# A minibinder against a bacterial protein tyrosine phosphatase

The surface covered in this bacterial protein tyrosine phosphatase is made mostly of loops, with exposed aromatic side chains and patches of both positive and negative charge. An 87-residue minibinder lies across it, using mainly a helix and a long loop. All structures and effects on binding here are a prediction model's presumably sensible estimates, and none has been measured.

Target sequence: MASVLFVCMGNICRSPTAQGVFERLVEREGLEGEIRADSAGTGSWHVGEPPDRRAQESARRRGIDLSGQRARQLEPEDFERFDYVVVMDRENYRNVLAMCPPEHREKVRLLMEYAPETGVSEVPDPYFGGPDGFERVLDLVEEAAEGLLDEIRAGGGDDGR

Starting binder: QPRPQDQRRDAEGRLVVDIRVSADDDGLPSDDMAVELEDGDPELAQRVYNAAHRVSHAALKESPRVLVRVTVDKDGNATATAEPALP

Predicted structure:
């Protein structure tokens, strides 16, 4: 069972969207029994909240239901529980590494590293970005989710990738 | 529509960024906004944006329009306050 944790600042916009998109892709590939996903935030101020209504609306238009998710804060135990810790931007990366045990640092990667052909290295926080911001998050996340799944299925880059 | 932000240096030389944010009926930002600093420092721009996000969440639940003030100290640390703004 491979396990993926998506992480952003608040766990209401970007990481819930990434989780929902990735879970839909895993389901479409028939891999629910082999791959699981979750999401968390580096901060605590949204804990217990559902995903941002605008994120939910944008995802719903693509057939993805985020409504069952609730924000939680990243915990030290997450680095043991998850094989992949996938962050949205470089600030997320720095904050996650600050609490990550040295032996688990290789688990932490930027999401857009899995879609290098986009030329985009970060998923921007859409909180102030209006409807287009949430559509852009979905576009980036959908592209990167494909590459992430390919990476997981190839066994973490031990060959032919 | 997008609202511009004002940028200036205070008497101590600290960068101060003022951002006006309006809310929809659910207390969520209704305008789009990007932080672009005159010096072109994208990491600092992201710190300013994130500081504004943190204070806006609570402030917009209590007022449909807020003025967010982000101050960046000499070490690059961004702190923010939010207060009600008139229409």
């Amino acid at each position: 069972m491979a396990s993926v944790l998506f992480v952003c600042m608040g766990n209401i916009c970007r990481s819930p969207t990434a989780q929902g998109v990735f879970e839909r892709l895993v389901e479409r590939e028939g891999l629910e029994g082999e791959i699981r996903a979750d999401s968390a935030g580096t901060g605590s101020w949204h804990v217990g909240e559902p995903p941002d209504r605008r994120a939910q609306e944008s995802a719903r238009r693509r057939g993805i239901d985020l409504s069952g998710q609730r924000a939680r804060q990243l915990e030290p135990e997450d680095f043991e529980r998850f094989d992949y810790v996938v962050v949205m931007d470089r600030e997320n990366y720095r904050n996650v590494l600050a609490m990550c045990p040295p032996e688990h640092r290789e688990k932490v990667r930027l999401l857009m590293e899995y879609a290098p052909e986009t030329g985009v290295s970060e998923v921007p926080d859409p909180y102030f970005g209006g409807p287009d911001g949430f559509e852009r998050v979905l576009d980036l996340v959908e592209e990167a989710a494909e590459g992430l799944l390919d990476e997981i299925r190839a066994g973490g880059g031990d060959d032919g990738r | 529509q997008p609202r511009p932000q004002d940028q200036r240096r205070d008497a101590e030389g600290r960068l101060v960024v003022d951002i006006r944010v309006s809310a929809d009926d659910d207390g969520l930002p209704s305008d789009d906004m990007a932080v672009e600093l005159e010096d072109g420092d994208p990491e600092l721009a992201q710190r300013v944006y994130n500081a504004a996000h943190r204070v806006s969440h609570a402030a917009l639940k209590e007022s449909p329009r807020v003025l967010v003030r982000v101050t960046v100290d000499k070490d690059g640390n961004a702190t923010a306050t939010a207060e009600p703004a008139l229409p």

Substitutions are always in the binder, and each step is made on, and compared with, the best design so far.

## Step 1: D31E/A52M

Loop residue D31 grazes target F128, and A52 in the helix rests against the same ring. The pair is predicted to be harmless but no help, so it is not kept. Both new residues meet F128 much as the old ones do, suggesting room for a flexible side chain at 52 but little to gain.

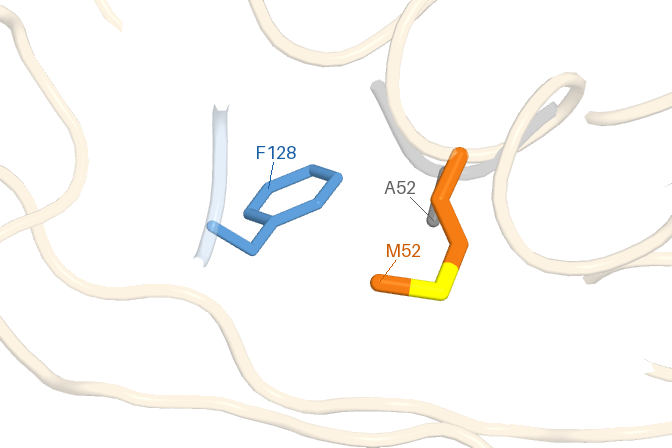
A52M beside target F128, with the old side chain gray, the new one orange and the target's residues blue. Dashes in these pictures mark polar contacts in a single prediction; the text follows the consensus of the predictions, so the two can differ.

## Step 2: Y49A/H57R

In the helix, Y49 lies against target D125 and F128 and hydrogen-bonds to the backbone there, while H57 bonds to target H46 and E49. Computed binding drops sharply, and the model cannot place the binder reliably. Alanine may leave too little contact, or arginine may overreach the histidine's site.

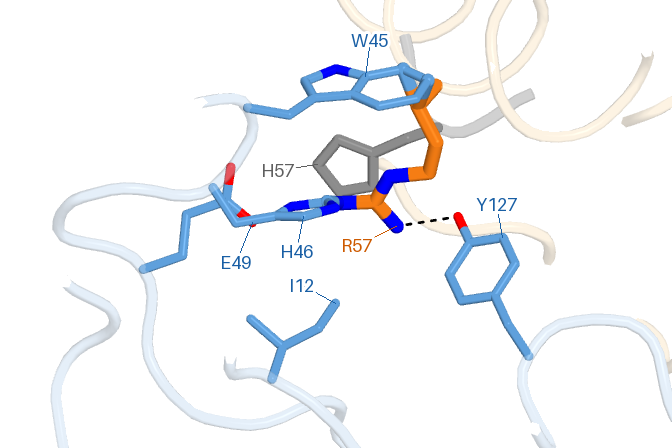
H57R near target W45, H46, E49 and Y127.

## Step 3: D32R/L60E

D32 brushes the target loop from F128 to G130, and L60 just reaches target Y127. The predicted effect is strongly negative, with no dependable binding mode. Such light contacts do not explain a loss this large.

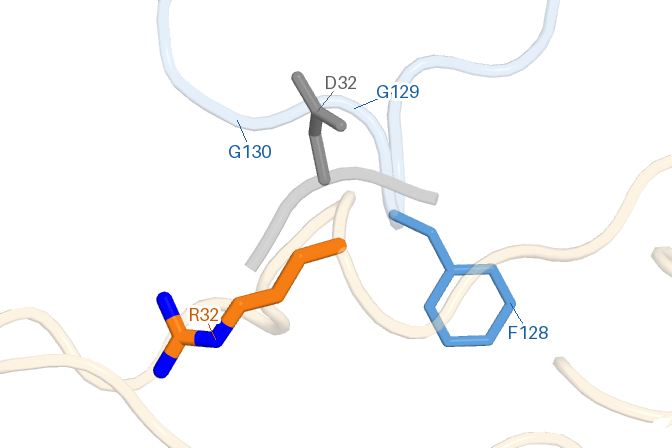
D32R near target F128, G129 and G130, laid onto the earlier design's pose.

## Step 4: S56L/H57Y

S56 sits against target F128, next to H57 and its bonds to target H46 and E49. By the model, this variant is much less likely to bind, and its position is uncertain. Both side chains grow, so crowding is plausible, as is losing the histidine's hydrogen bonds.

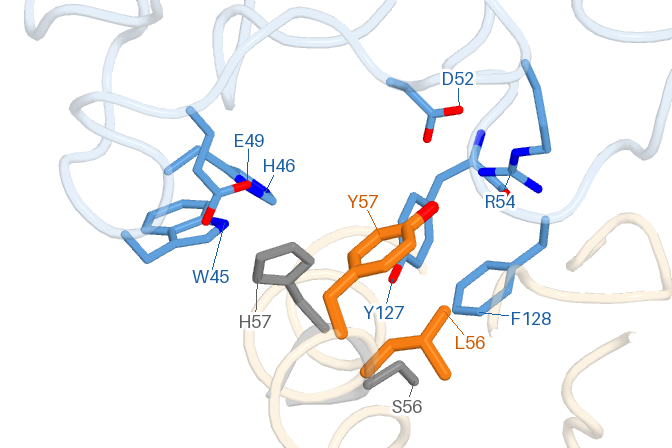
S56L/H57Y near target H46, E49, Y127 and F128, laid onto the earlier design's pose.

## Step 5: D26N/D32P/H53L

D26 forms a salt bridge with target R53, and D32 skims the target's F128 loop. Binder H53 nestles among target M9, Y127 and F128 and hydrogen-bonds to D125. The trio is predicted to be very harmful, leaving no trustworthy complex. Asparagine lacks the charge, leucine cannot make the hydrogen bond and proline restricts the loop; any could be responsible.

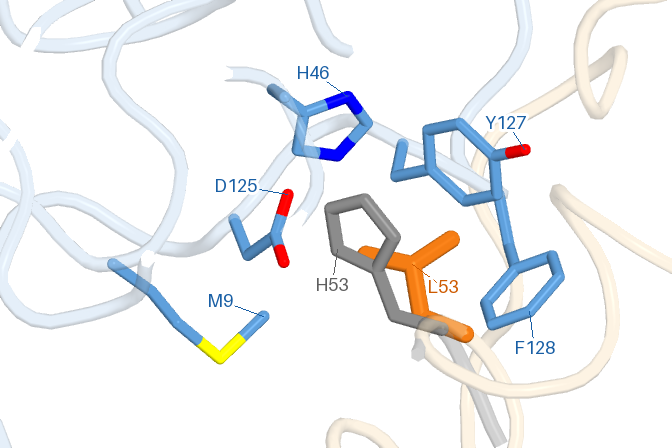
H53L among target M9, D125, Y127 and F128, laid onto the earlier design's pose.

## Step 6: Y49W/A52G/H53F

All three original helix residues touch target F128, and Y49 and H53 also hydrogen-bond to target D125. Computed binding falls steeply, and no clear docking emerges. Aromatic character alone seems insufficient: tryptophan is bulkier, phenylalanine has no polar ring atoms, and glycine may loosen the helix.

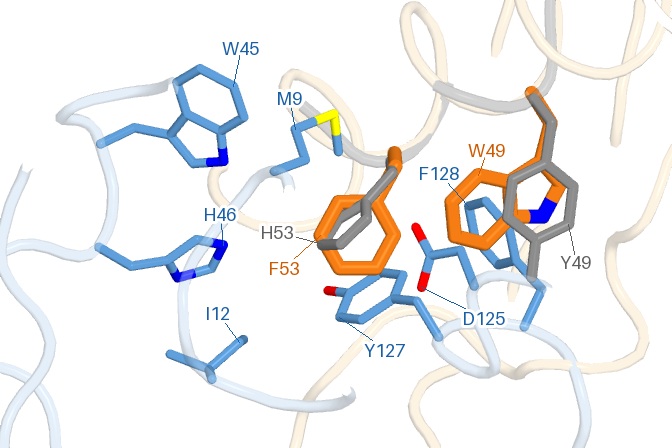
Y49W/H53F near target M9, D125, Y127 and F128, laid onto the earlier design's pose.

## Step 7: A52V/R54T

A52 contacts target F128, while binder R54 lies along target M9 and W45. The predicted effect is negative, and the binder's placement becomes unreliable. Threonine probably cannot cover these side chains as a long arginine does, and both replacements are β-branched, which helices tend to disfavor.

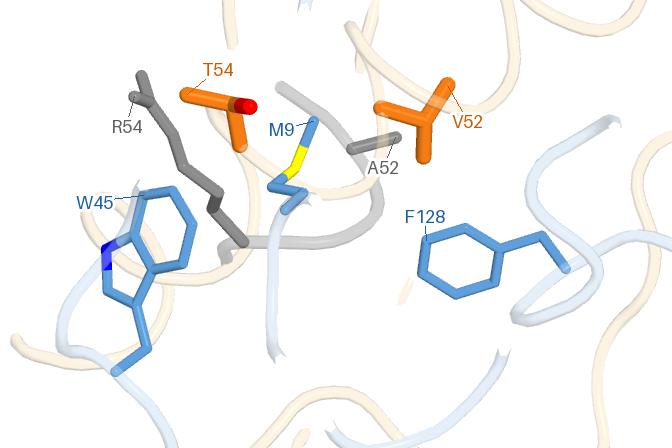
A52V/R54T with target M9, W45 and F128.

## Step 8: A52L/R54E

The same positions change, A52 at target F128 and binder R54 at target M9 and W45. This variant is less likely to bind, by the model, which finds no convincing arrangement. Both replacements suit a helix, so losing arginine's reach or charge is the simpler common explanation, though position 52 changes both times too.

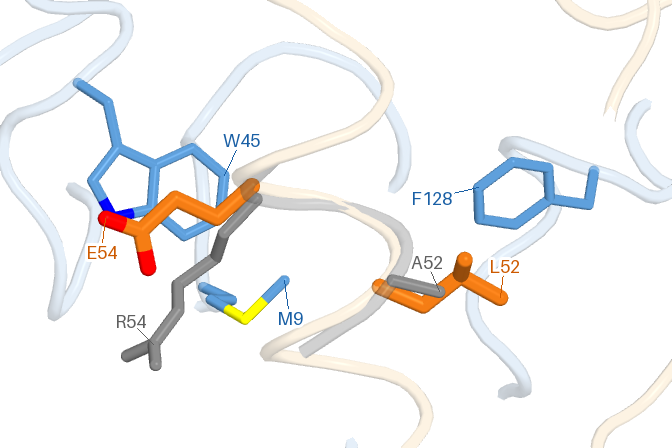
A52L/R54E with target M9, W45 and F128.

## Step 9: H53Y/S56M

Binder H53 and S56 both touch target F128, with the histidine also bonded to target D125. Computed binding goes far down, and the complex is poorly defined. Tyrosine can hydrogen-bond, but its hydroxyl lies farther out than histidine's nitrogens, and methionine may crowd the serine's space.

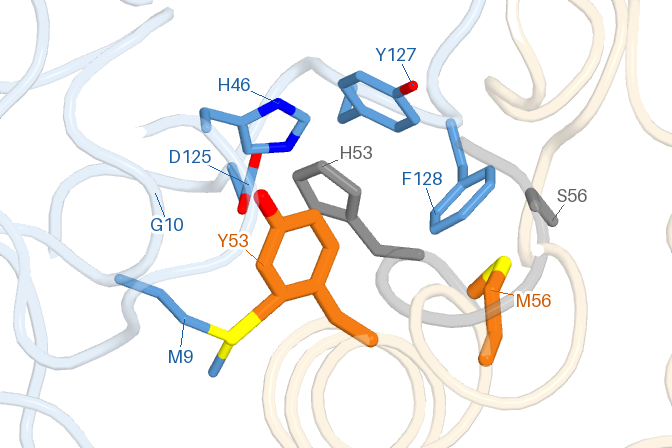
H53Y/S56M near target M9, D125, Y127 and F128.

## Step 10: L44R/Q46N/Y49T

L44 has no consistent target contact, binder Q46 only grazes target D89, and Y49 hydrogen-bonds to the backbone of target D125, Y127 and F128. The predicted effect is strongly positive, and this becomes the best design so far.

N46 now hydrogen-bonds to target D89, E122 and the D125 backbone, and rests on P124. T49 gives up the tyrosine's hydrogen bonds but still touches target D125 and F128, while R44 makes no steady contact. Elsewhere, binder A34 pairs backbone to backbone with target F128, and binder E43 engages target R90 and S121. The shorter side chains may let the binder settle closer, though no single substitution can take the credit.

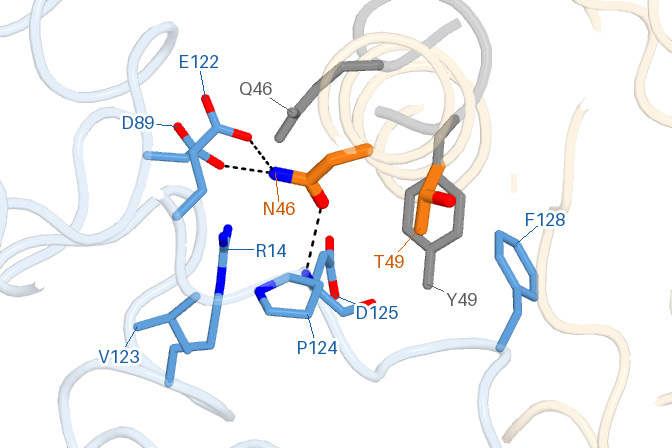
Q46N/Y49T near target D89, E122, P124, D125 and F128.

## Step 11: P29E/E43K/N50D

P29 touches target Y127 and F128, and its backbone bonds to target R54. E43 forms a salt bridge with target R90, and N50 bonds to target D89 and E91. The set is predicted to be severely harmful, and the model loses track of the interface. Repulsion is a likely cause, since lysine would face an arginine and aspartate two acids; the loop also loses its proline.

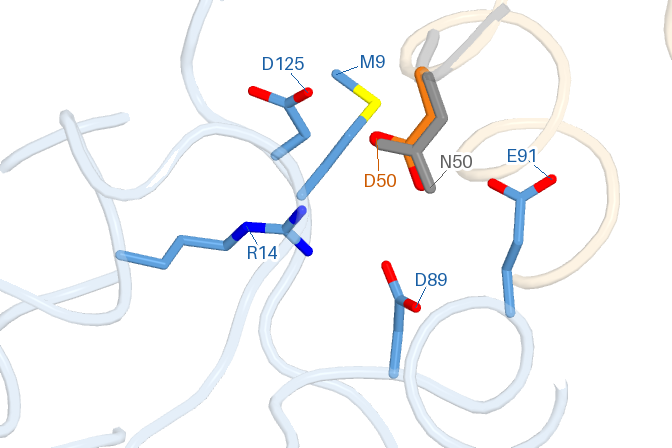
N50D near target D89, E91 and D125, laid onto the earlier design's pose.

## Step 12: V21S/D26N/R47K

V21, on a strand, touches target F128. D26 pairs with target R53, and R47 pairs with target E122 while lying against E91. By the model, binding becomes far less likely, with no secure placement. Lysine keeps the charge but offers fewer hydrogen bonds, and the other two substitutions remove a hydrophobic contact and a charge; each may contribute.

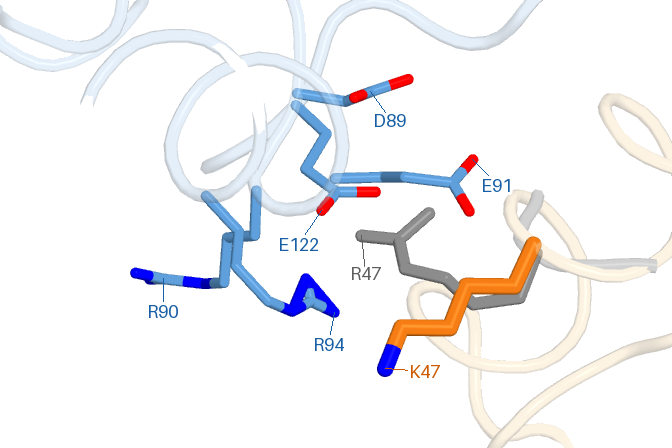
R47K near target D89, E91 and E122, laid onto the earlier design's pose.

## Step 13: M33Q/R65Y

M33 leans on target F128 and shares a backbone hydrogen bond with it, whereas R65, on a strand, has no regular target contact. Computed binding goes up, and both substitutions are carried forward. Q33 keeps only the backbone bond and Y65 gains no steady contact, so these contacts leave the improvement unexplained.

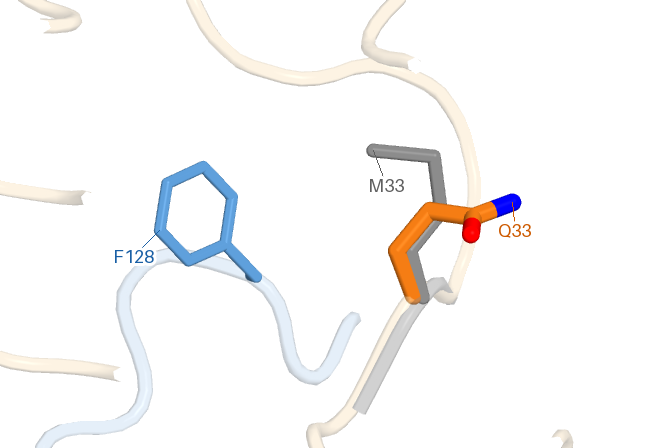
M33Q beside target F128.

## Step 14: V21L/D26I/H57S

V21 contacts target F128, D26 pairs with target R53, and H57 rests on target H46 while bonding to E49. The predicted effect is large and negative. L21 and I26 both touch target F128, but S57 hardly reaches the target. The loop loses both salt bridges to target R53 and its contacts from L28 to target D52 and P29 to target R54. Removing the acid at 26 may unseat this loop, while serine seems too short to replace histidine.

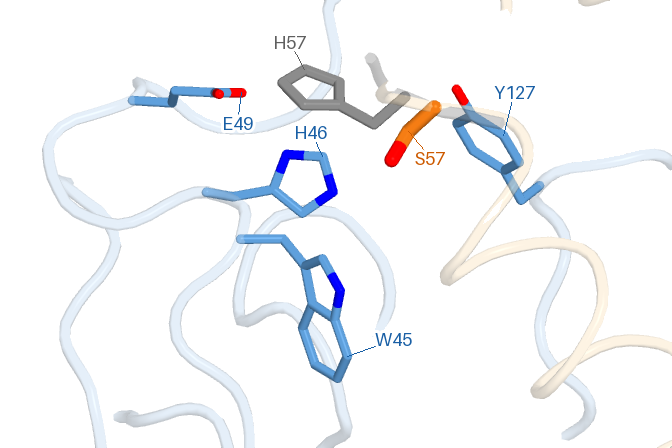
H57S near target W45, H46, E49 and Y127.

## Step 15: D24R/Q33T/E43Q

D24 and E43 form salt bridges with target R53 and R90 respectively, and Q33 bonds to the backbone of target F128. Together these substitutions are predicted to be harmful. R24 ends up against the like-charged target R54, T33 touches F128 without the backbone bond, and Q43 makes only faint contact. Binder V35 gains a backbone bond to target F128, but this apparently cannot offset the lost charge pairs, which include binder R47 with target D89.

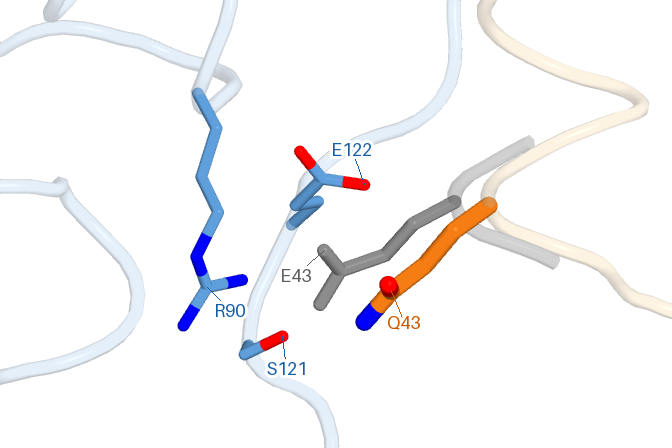
E43Q near target R90, S121 and E122.

## Step 16: V21A/L28M/D31L

V21 rests on target F128, D31 brushes it, and L28 lies against target D52 and R54. Computed binding declines heavily, and the docking is uncertain. Alanine probably covers less of the ring, and methionine may fit less snugly than leucine, but the effects cannot be separated.

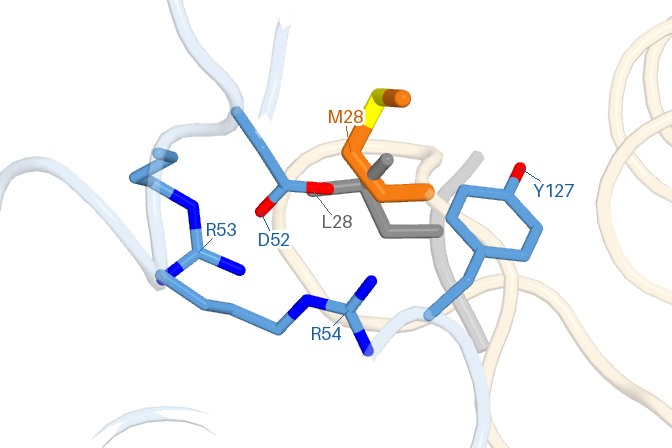
L28M near target D52, R53, R54 and Y127, laid onto the earlier design's pose.

## Step 17: A52G/L60M

A52 touches target F128, and L60 lies at the edge of target Y127. The variant is much less likely to bind, by the model, and has no well-defined position. As in step 6, glycine removes a contacting methyl group and may weaken the helix, although L60M could also matter.

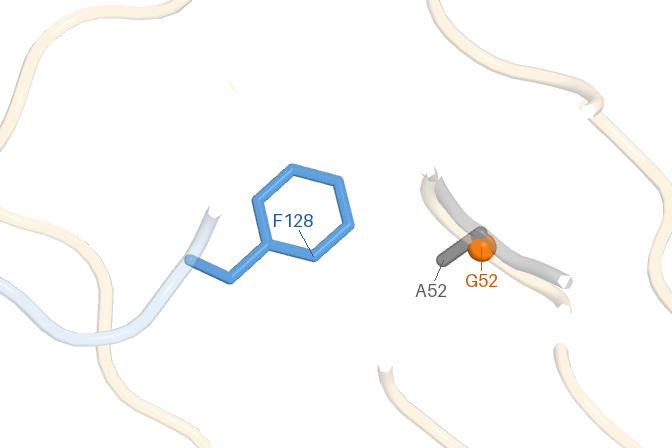
A52G beside target F128.

## Step 18: L28F/Q33P/N46S

L28 contacts target D52 and R54, Q33 bonds to the target F128 backbone, and N46 bonds to target D89, E122 and D125. The predicted effect is markedly negative. F28 keeps only target D52, P33 shifts its backbone bond to target G130, and S46 scarcely reaches target D89. The loop rearranges, with binder D32 now pairing with target R54. Serine's short reach and proline's missing amide hydrogen plausibly both contribute.

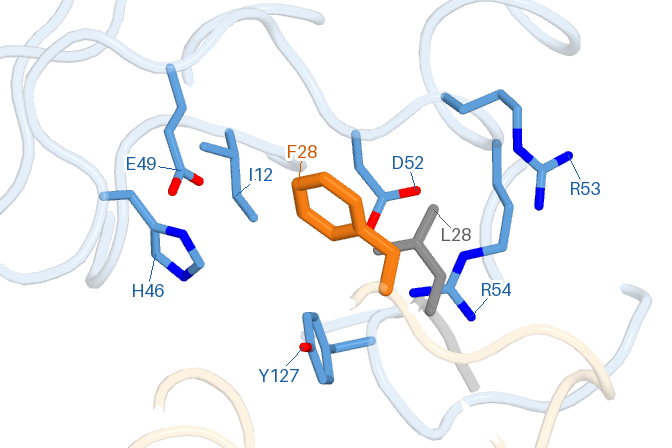
L28F near target D52, R53, R54 and Y127.

## What this target wants from a binder

The best design overall comes from step 13 and carries M33Q/L44R/Q46N/Y49T/R65Y. Its predicted binding is far better than the start's, and its interface is modelled with confidence.

Final binder: QPRPQDQRRDAEGRLVVDIRVSADDDGLPSDDQAVELEDGDPERANRVTNAAHRVSHAALKESPYVLVRVTVDKDGNATATAEPALP

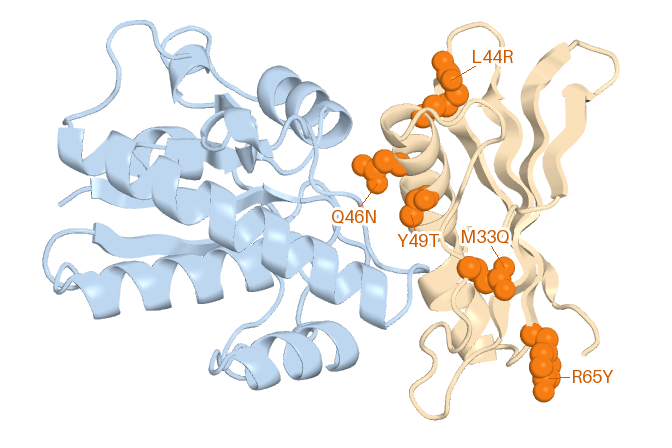
The whole final complex, with the target pale blue, the binder pale orange and side chains that differ from the start as orange spheres.

The predictions favor surrounding target F128 with compact side chains, namely binder V21, P29, T49, A52 and S56, while binder residues 33 and 34 hydrogen-bond to its backbone. Methionine appears tolerable at 52. They also favor histidines at binder positions 53 and 57, which combine ring contacts with hydrogen bonds to target D125 and E49 respectively. Every variant replacing either one is predicted to fare much worse.

Around this center, the model prefers matched charges. Binder D24 and D26 meet target R53, with L28 alongside, and binder E43 meets target R90. The target's acidic D89, E91 and E122 suit amides at binder 46 and 50 and arginine at 47, while binder R54 pairs with E91 and covers target M9 and W45.

The predictions argue against neutralizing or reversing those charges, glycine at 52, bulk at 56 and shortening N46 to serine. Because substitutions always come in groups here, each preference for a single position remains an inference.